Interviewer: The surface our antibody Fv covers is a patch of beta strands and adjoining loops on a DUF2188 family protein from Rhodanobacteraceae.

The target sequence is: MALVIYDIPFSPDLAGLWHVQMNGVPMENFETRVGAIAYAVQQSKLLGVHNGLQVLVSVEGADGIWREFESNAKRPVSGLQ

The starting binder is: VH: QVQLQESGPGLVKPSETLSLTCTVSGFSVSGYDWHWVRQAPGKGLEWLGVIRQDGRTFYNTPFTSRLTISVDTSKNQFSLKLSSVTAADTAVYYCARGINRYLDHWGQGTLVTVSS VL: EIVLTQSPDFQSVTPKEKVTITCRASQSILFGLHWYQQKPDQSPKLLIKHFSELASGIPSRFSGSGSGTDFTLTINSLEAEDAATYYCQQSNSRLFTFGQGTKLEIK

Backbone model:
Amino acid sequence: MALVIYDIPFSPDLAGLWHVQMNGVPMENFETRVGAIAYAVQQSKLLGVHNGLQVLVSVEGADGIWREFESNAKRPVSGLQ
Amino acid sequence: QVQLQESGPGLVKPSETLSLTCTVSGFSVSGYDWHWVRQAPGKGLEWLGVIRQDGRTFYNTPFTSRLTISVDTSKNQFSLKLSSVTAADTAVYYCARGINRYLDHWGQGTLVTVSS
Amino acid sequence: EIVLTQSPDFQSVTPKEKVTITCRASQSILFGLHWYQQKPDQSPKLLIKHFSELASGIPSRFSGSGSGTDFTLTINSLEAEDAATYYCQQSNSRLFTFGQGTKLEIK
């Protein structure tokens, strides 16, 4: 079973850009965190529908902890901190 | 391809500051996390800390008062300063690129000996 | 702090054997457990990320599994070049930690 995780950092880099990565591969960058999250959600829906993959959107909190969500879930995946 | 190279003095006197630089080639330092990890002779890996792409730093608990990690984007480098060193700080020091959760590229390592 | 305890600390193994190394975490880890290989006199190299995903260029004889607090690195049909020290690493916390390492030697 293949797992794909899109990562959205809490803050932008020093140049003001949010870098979205998929399993460590740079995908796109954005001038807003909301835009980065929306992109990851859109990509996760497309991949999950077409390939039967487990696709998660992982968002880093201000505390430095990553929390994973399924594409349509409003709550973190069960068993994550 | 990303390449990382540590540089700095191989010998540091007790109570002084250990200062190392990691030069990154093949990629910009922007957009990634940058870590320092060390390994005392014959021992395991010890994570020291990270500077995240956004400039936040997180240091391993024993080092919070002595460690500084910084980035120089104009030189495509990041650095380590560890103050008030003792013989216990003798180790091979590695710089590494972080992809949020794991370290996908490592430098070759540089031995730093703390001795009078 | 999340402590990772590996077992065994050391294992002498014969080529072609199946080798299993374990990593036990002091807290539950769901997506942030990774494995590294360090051959003698070399830098560590990423082996497995996110429990079970092989890093680029890693042979398929390596596999990772586990959940919760118990994780396993398996080498199916050991090769001589697999003589190395193996480390697990967690990213469930913002402060990363490594296991103490498991050294494999070839008989």
């Amino acid at each position: 079973m293949a797992l794909v995780i899109y990562d959205i950092p809490f803050s932008p880099d020093l140049a003001g850009l949010w870098h979205v990565q998929m399993n460590g591969v740079p995908m796109e960058n954005f001038e807003t965190r909301v835009g980065a999250i929306a992109y990851a959600v859109q990509q996760s829906k497309l991949l999950g529908v077409h390939n039967g993959l487990q696709v998660l959107v992982s968002v880093e909190g201000a505390d430095g902890i990553w929390r994973e969500f399924e594409s349509n879930a409003k709550r973190p995946v069960s068993g994550l901190q | 391809q990303v390449q990382l190279q540590e540089s700095g003095p191989g010998l540091v006197k007790p109570s002084e500051t250990l200062s190392l630089t990691c030069t990154v080639s093949g990629f910009s330092v922007s957009g990634y996390d940058w870590h320092w990890v060390r390994q005392a002779p014959g021992k395991g890996l010890e994570w020291l800390g990270v500077i995240r792409q956004d400039g936040r730093t997180f240091y391993n608990t024993p080092f919070t008062s002595r460690l500084t990690i910084s980035v120089d984007t104009s030189k495509n480098q990041f650095s380590l300063k560890l103050s008030s060193v003792t013989a216990a700080d003798t180790a091979v020091y590695y710089c590494a690129r972080g992809i949020n959760r794991y370290l996908d590229h490592w430098g070759q390592g540089t031995l730093v000996t703390v001795s009078s | 702090e999340i402590v990772l305890t590996q077992s065994p600390d050391f294992q002498s193994v014969t080529p072609k054997e199946k080798v299993t190394i374990t990593c036990r975490a002091s807290q539950s880890i769901l997506f942030g457990l990774h494995w590294y290989q360090q051959k003698p006199d070399q830098s560590p190299k990423l082996l497995i990320k996110h429990f079970s995903e092989l890093a680029s260029g890693i042979p398929s004889r390596f596999s990772g599994s586990g959940s919760g607090t118990d994780f396993t690195l398996t080498i199916n049909s050991l090769e001589a070049e697999d003589a190395a020290t193996y480390y697990c690493q967690q990213s469930n916390s913002r402060l990363f930690t490594f296991g103490q390492g498991t050294k494999l030697e070839i008989k």

How should we read the comparisons?

Designer: Every structure and binding effect is a computational prediction, with no experimental measurement behind it. Each mutant is compared with the parent, the best design so far. Binder residues are marked VH or VL and numbered sequentially along each chain, rather than by an antibody scheme.

Interviewer: What does VH p.Asp54Ser do in CDR-H2?

Designer: The starting binder has no reliable placement on the target, so I cannot assign the aspartate any partners. The mutant ranks lower. It loses a negative charge, but its placement is also uncertain, so contacts cannot explain the result.

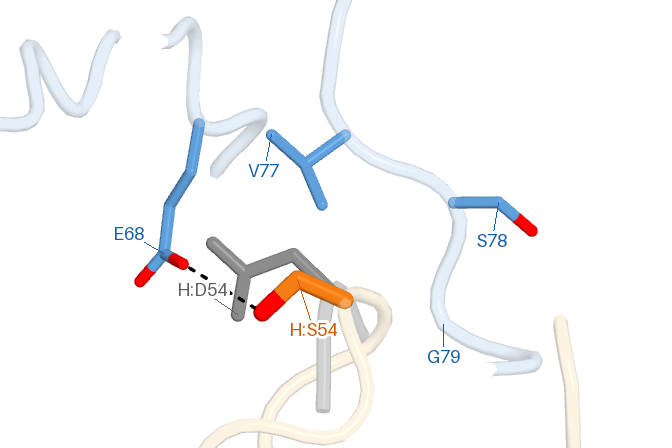
VH p.Asp54Ser near target Glu68, Val77, Ser78 and Gly79, with the parent overlaid on the mutant pose, the old side chain gray, the new one orange and target residues blue. In every panel, a dashed line is a polar contact in that particular model; the description keeps to bonds found in a majority of the models.

Interviewer: What about VH p.Arg52Tyr and p.Arg56Tyr in CDR-H2, together with VH p.Arg101Asn in CDR-H3?

Designer: These arginines have no dependable contacts in the parent. The combination is disfavored by the calculation. Neutral side chains replace positive ones without producing a clear pose, and no single mutation can be blamed.

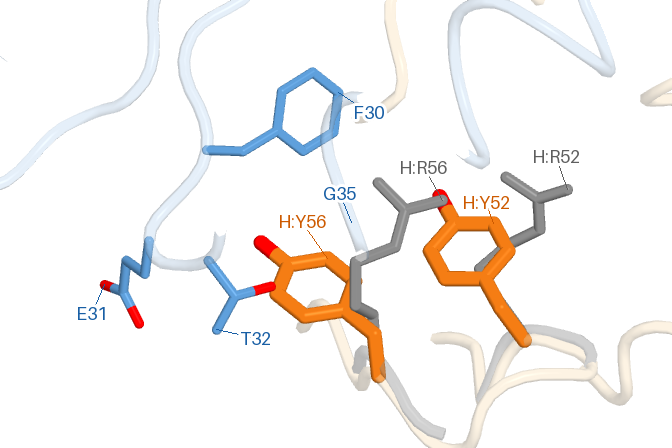
VH p.Arg52Tyr and p.Arg56Tyr, with the parent overlaid, near target Phe30, Glu31, Thr32 and Gly35.

Interviewer: And VH p.Asp54His, VH p.Ile99Gly and VL p.Leu30Met together?

Designer: They sit in CDR-H2, CDR-H3 and CDR-L1, again with unknown partners. This mutant is expected to be a weaker binder. Its docking remains unresolved, and so does the cause.

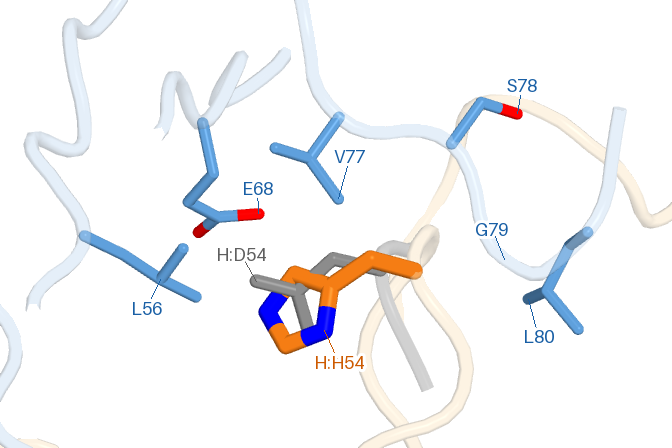
VH p.Asp54His, with the parent overlaid, near target Leu56, Glu68, Val77 and Leu80.

Interviewer: How does VH p.Gly31Gln fare?

Designer: This CDR-H1 glycine has no contacts I can trust, and replacing it is computed to be unfavorable. Glutamine adds bulk and restricts the backbone, but without a credible pose I cannot tell whether either matters.

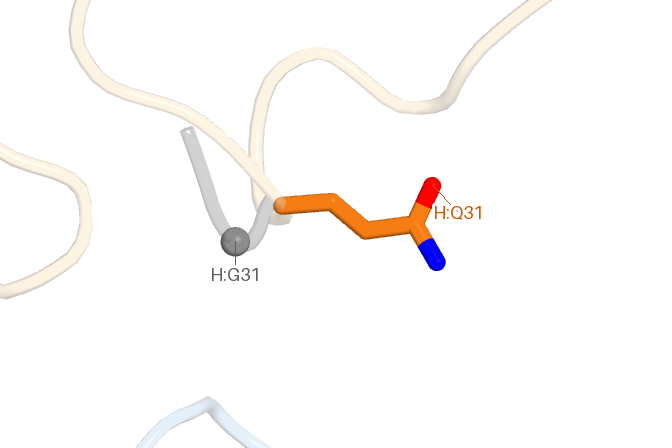
VH p.Gly31Gln, with the parent overlaid and no target residue near enough to draw.

Interviewer: What happens with VL p.His50Ser?

Designer: The histidine lies in CDR-L2, its partners undetermined. The mutant ranks lower, so the starting design remains the parent. Trading the ring for a small hydroxyl side chain leaves the placement too uncertain to interpret.

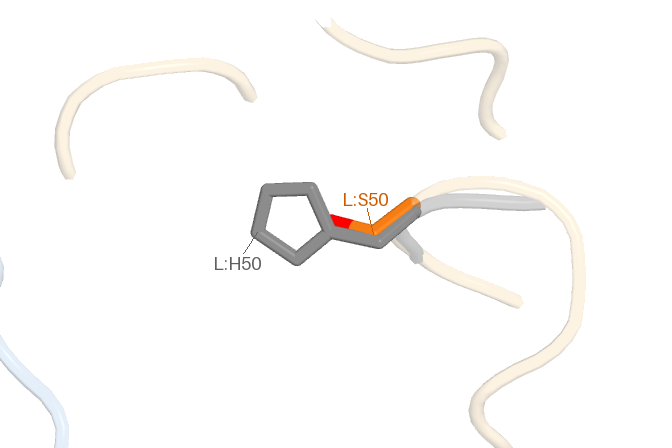
VL p.His50Ser, with the parent overlaid and no target residue within drawing distance.

Interviewer: And VL p.Asn92Arg in CDR-L3?

Designer: The asparagine likewise has no assignable contacts. This mutant ranks far higher and becomes the parent. There is now a defined pose, in which VL Arg92 rests against target Ile65 and hydrogen-bonds to the backbone of target Trp66 through both its own backbone and its side chain. Arginine's long stem can cover a hydrophobic neighbor while its tip donates hydrogen bonds, which probably helps fix the loop against this strand.

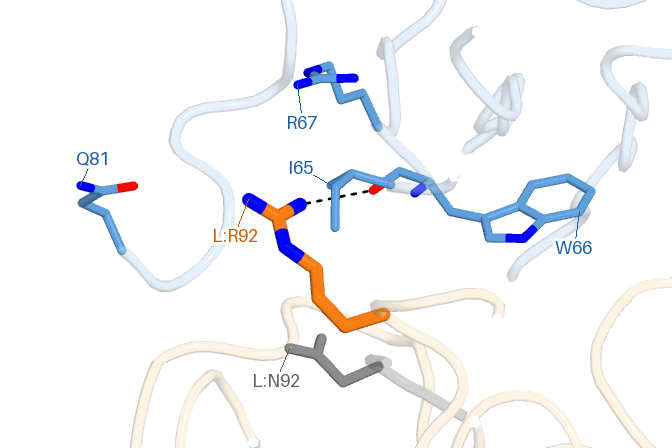
VL p.Asn92Arg with target Ile65, Trp66, Arg67 and Gln81.

Interviewer: What does VH p.Asn100Glu do?

Designer: In CDR-H3, the asparagine nestles against target Asp7, Pro9 and Trp66. The mutation is predicted to be damaging. Glutamate hydrogen-bonds to target Gln21 instead, the pose shifts, and VH Arg101 loses its salt bridge to target Glu68. A longer, negative side chain may be unwelcome beside target Asp7.

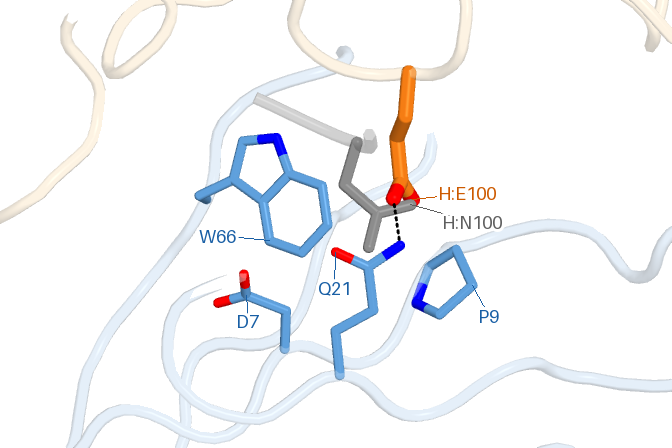
VH p.Asn100Glu with target Asp7, Pro9, Gln21 and Trp66.

Interviewer: How about VL p.Leu30Gly?

Designer: This CDR-L1 leucine lies against target Glu68 and Leu80. The mutant is expected to be a stronger binder and is carried forward. Glycine only grazes target Glu68, so added contact does not explain the gain. Perhaps removing a greasy side chain beside that charge, or freeing the backbone, helps the loop settle.

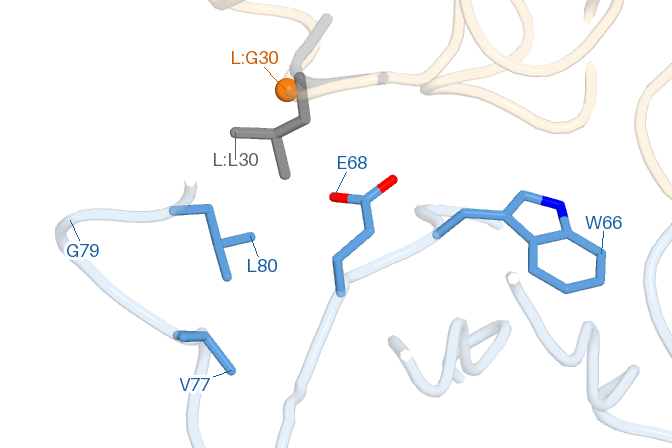
VL p.Leu30Gly with target Trp66, Glu68, Val77, Gly79 and Leu80.

Interviewer: And VH p.Tyr102Trp in CDR-H3?

Designer: The tyrosine brushes target Asp7, Asn23 and Gly24. Tryptophan is predicted to be tolerated, ranking about level, so the parent stays. The larger ring sits more fully against target Asn23 and Gly24. VH Asn100 gains a hydrogen bond to target Gln21 and VH Arg101 a salt bridge to target Asp7, but both lose packing against that aspartate. The changes may simply cancel.

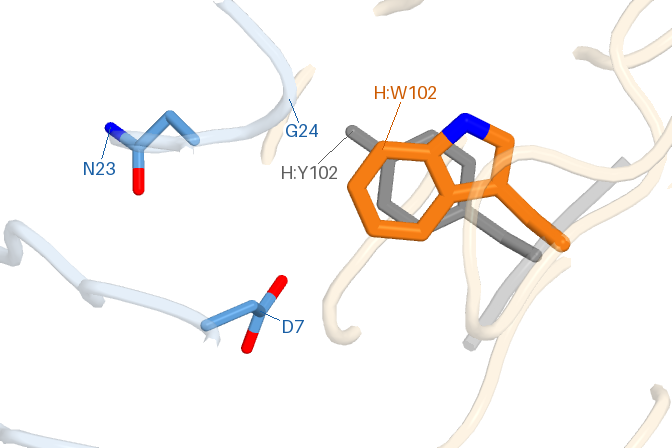
VH p.Tyr102Trp with target Asp7, Asn23 and Gly24.

Interviewer: What comes of VL p.Ser91Lys?

Designer: This CDR-L3 serine makes only glancing contact with target Trp66. Lysine is strongly disfavored by the calculation. It presses against that tryptophan and hydrogen-bonds to the backbone of target Gly64, but VH Gln53 loses packing against target Pro12 and Asp13, as does VH Arg101 against target Asp7. Accommodating a long side chain here seems to disturb the VH contacts, despite new ones from VH Arg56.

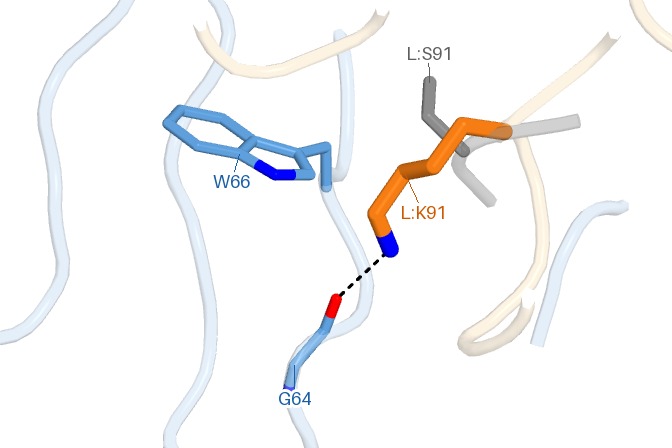
VL p.Ser91Lys with target Gly64 and Trp66.

Interviewer: And VL p.Ser93Arg, in the same loop?

Designer: The serine skims target Gly64 and Ile65. The mutant ranks about the same and does not replace the parent. Arginine leans on target Ile65, and VH Gln53 gains a backbone hydrogen bond with target Leu14. The cost of ordering a flexible side chain may offset those contacts.

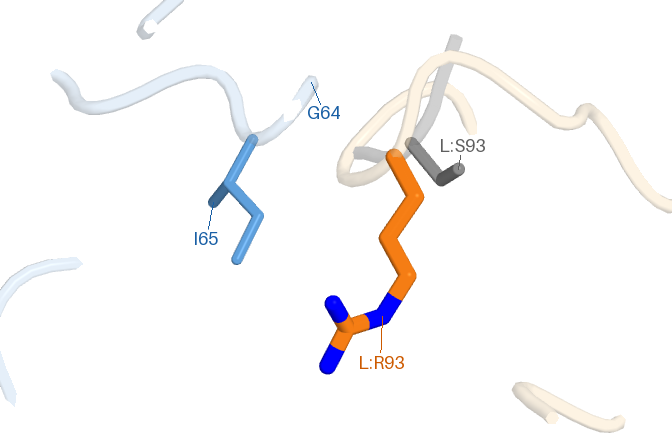
VL p.Ser93Arg with target Gly64 and Ile65.

Interviewer: What about its neighbor, VL p.Arg94Lys?

Designer: The arginine sits against target Gly64, and their backbones share a hydrogen bond. This mutant is expected to be a much weaker binder. Lysine keeps the packing but loses that bond, while VH packing against target Pro12 and Asp7 also slips. Since the charge is unchanged, arginine's shape or broader hydrogen-bonding tip may help hold the loop in position.

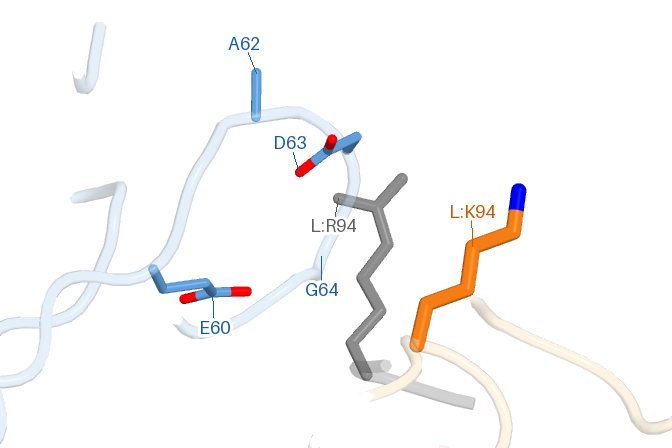
VL p.Arg94Lys with target Glu60, Ala62, Asp63 and Gly64.

Interviewer: How do VH p.Asp54Ser, VL p.Lys49Gln and VL p.Ser93Arg behave together?

Designer: VH Asp54 touches and hydrogen-bonds to target Ser11. VL Lys49, in the framework, hydrogen-bonds to the backbone of target Asn23, and VL Ser93 skims target Gly64 and Ile65. The combination is favored by the calculation, and all three mutations enter the parent.

VH Ser54 now lightly contacts the target loop from Ser11 to Leu14, VL Gln49 grazes target Ile5 and Asn23, and VL Arg93 leans on target Ile65. Elsewhere, the backbones of VL Phe31 and Gly32 gain hydrogen bonds to target Glu68, and VL Glu53 trades target Asn23 for Leu3. Releasing some polar contacts may let VL sit better on the strands. No mutation earns the credit alone: VL p.Ser93Arg was neutral by itself, and VH p.Asp54Ser ranked lower in the starting background.

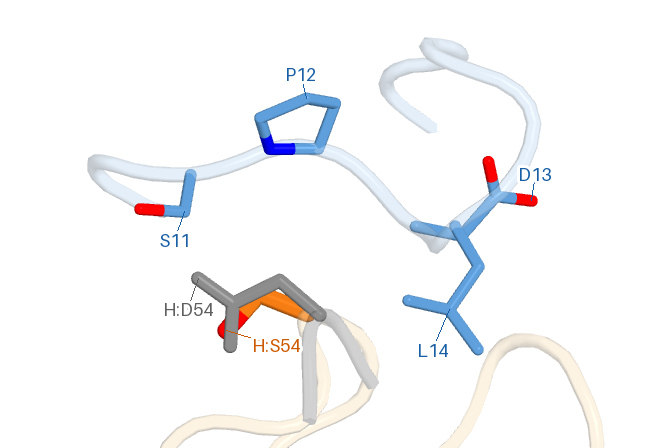
VH p.Asp54Ser with target Ser11, Pro12, Asp13 and Leu14.

Interviewer: What does VH p.Ser54Pro do?

Designer: The serine has those light contacts from target Ser11 to Leu14. Proline is computed to be highly unfavorable. It settles against target Leu14, as does VH Gln53, which gives up its hydrogen bond to the target Ser11 backbone and its packing against Pro12 and Asp13. Proline's rigid backbone probably reshapes CDR-H2 and misdirects its neighbor.

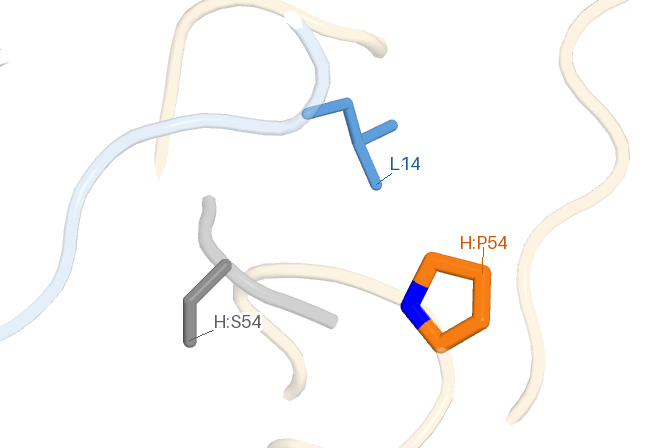
VH p.Ser54Pro, with the parent overlaid, beside target Leu14.

Interviewer: And VH p.Gly31Ile, VH p.Arg56Lys and VL p.Ser91Arg together?

Designer: VH Gly31 brushes target Asp13 and His19, VH Arg56 has no consistent partner, and VL Ser91 just reaches target Trp66. The mutant ranks lower, so the parent stays.

The isoleucine adds no contact, while the lysine hydrogen-bonds to target Ser11. VL Arg91 forms a salt bridge with target Glu60, bonds to the Gly64 backbone and lies against Trp66. Yet VH Gln53 loses contacts with target Ser11 and Pro12, and VH Asn100 with target Asp7. This resembles VL p.Ser91Lys and suggests that bulk there displaces VH, though the accompanying mutations could contribute.

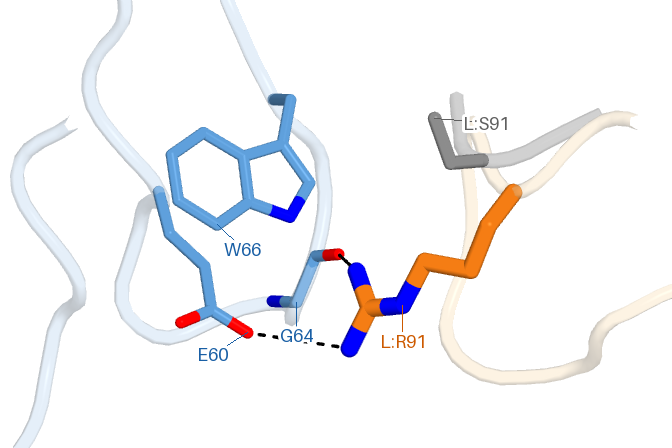
VL p.Ser91Arg with target Glu60, Gly64 and Trp66.

Interviewer: Which design ranks highest overall?

Designer: The one carrying VH p.Asp54Ser with VL p.Leu30Gly, p.Lys49Gln, p.Asn92Arg and p.Ser93Arg. It ranks far higher than the start, and its interface is predicted with confidence.

Its sequence is: VH: QVQLQESGPGLVKPSETLSLTCTVSGFSVSGYDWHWVRQAPGKGLEWLGVIRQSGRTFYNTPFTSRLTISVDTSKNQFSLKLSSVTAADTAVYYCARGINRYLDHWGQGTLVTVSS VL: EIVLTQSPDFQSVTPKEKVTITCRASQSIGFGLHWYQQKPDQSPKLLIQHFSELASGIPSRFSGSGSGTDFTLTINSLEAEDAATYYCQQSRRRLFTFGQGTKLEIK

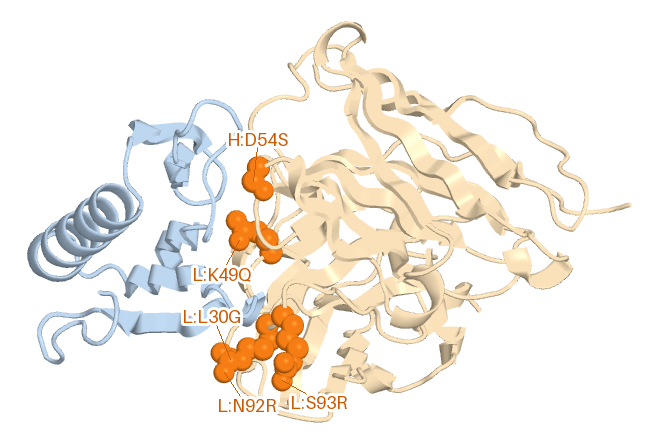
The whole final complex, with the target pale blue, the binder pale orange and side chains that differ from the start as orange spheres.

Interviewer: So what does this target want from a binder?

Designer: The predictions favor a CDR-L3 that pairs its backbone with target Gly64 and Trp66, with arginine at VL 92 and VL 94. Either serine or arginine suits VL 93. They also favor glycine over leucine at VL 30, beside the backbone bonds from VL Phe31 and Gly32 to target Glu68.

In the modelled interface, VH Arg52 and Arg101 meet target Glu60 and Glu68 with positive charge, neutral VH Asn100 fits among target Asp7, Pro9 and Trp66, and VH Gln53 holds the target loop from Ser11 to Asp13. The rings of VL Phe31, His50 and Phe51 cover target Leu56, Ile5 and Leu3, respectively. Most of those roles rest on the predicted structure rather than on isolated mutations.

The calculations argue against glutamate at VH 100, proline at VH 54, lysine at VL 94 and long positive side chains at VL 91. Above all, they favor keeping the VH and VL contacts in place together, since a new local contact often comes at the expense of others across the interface.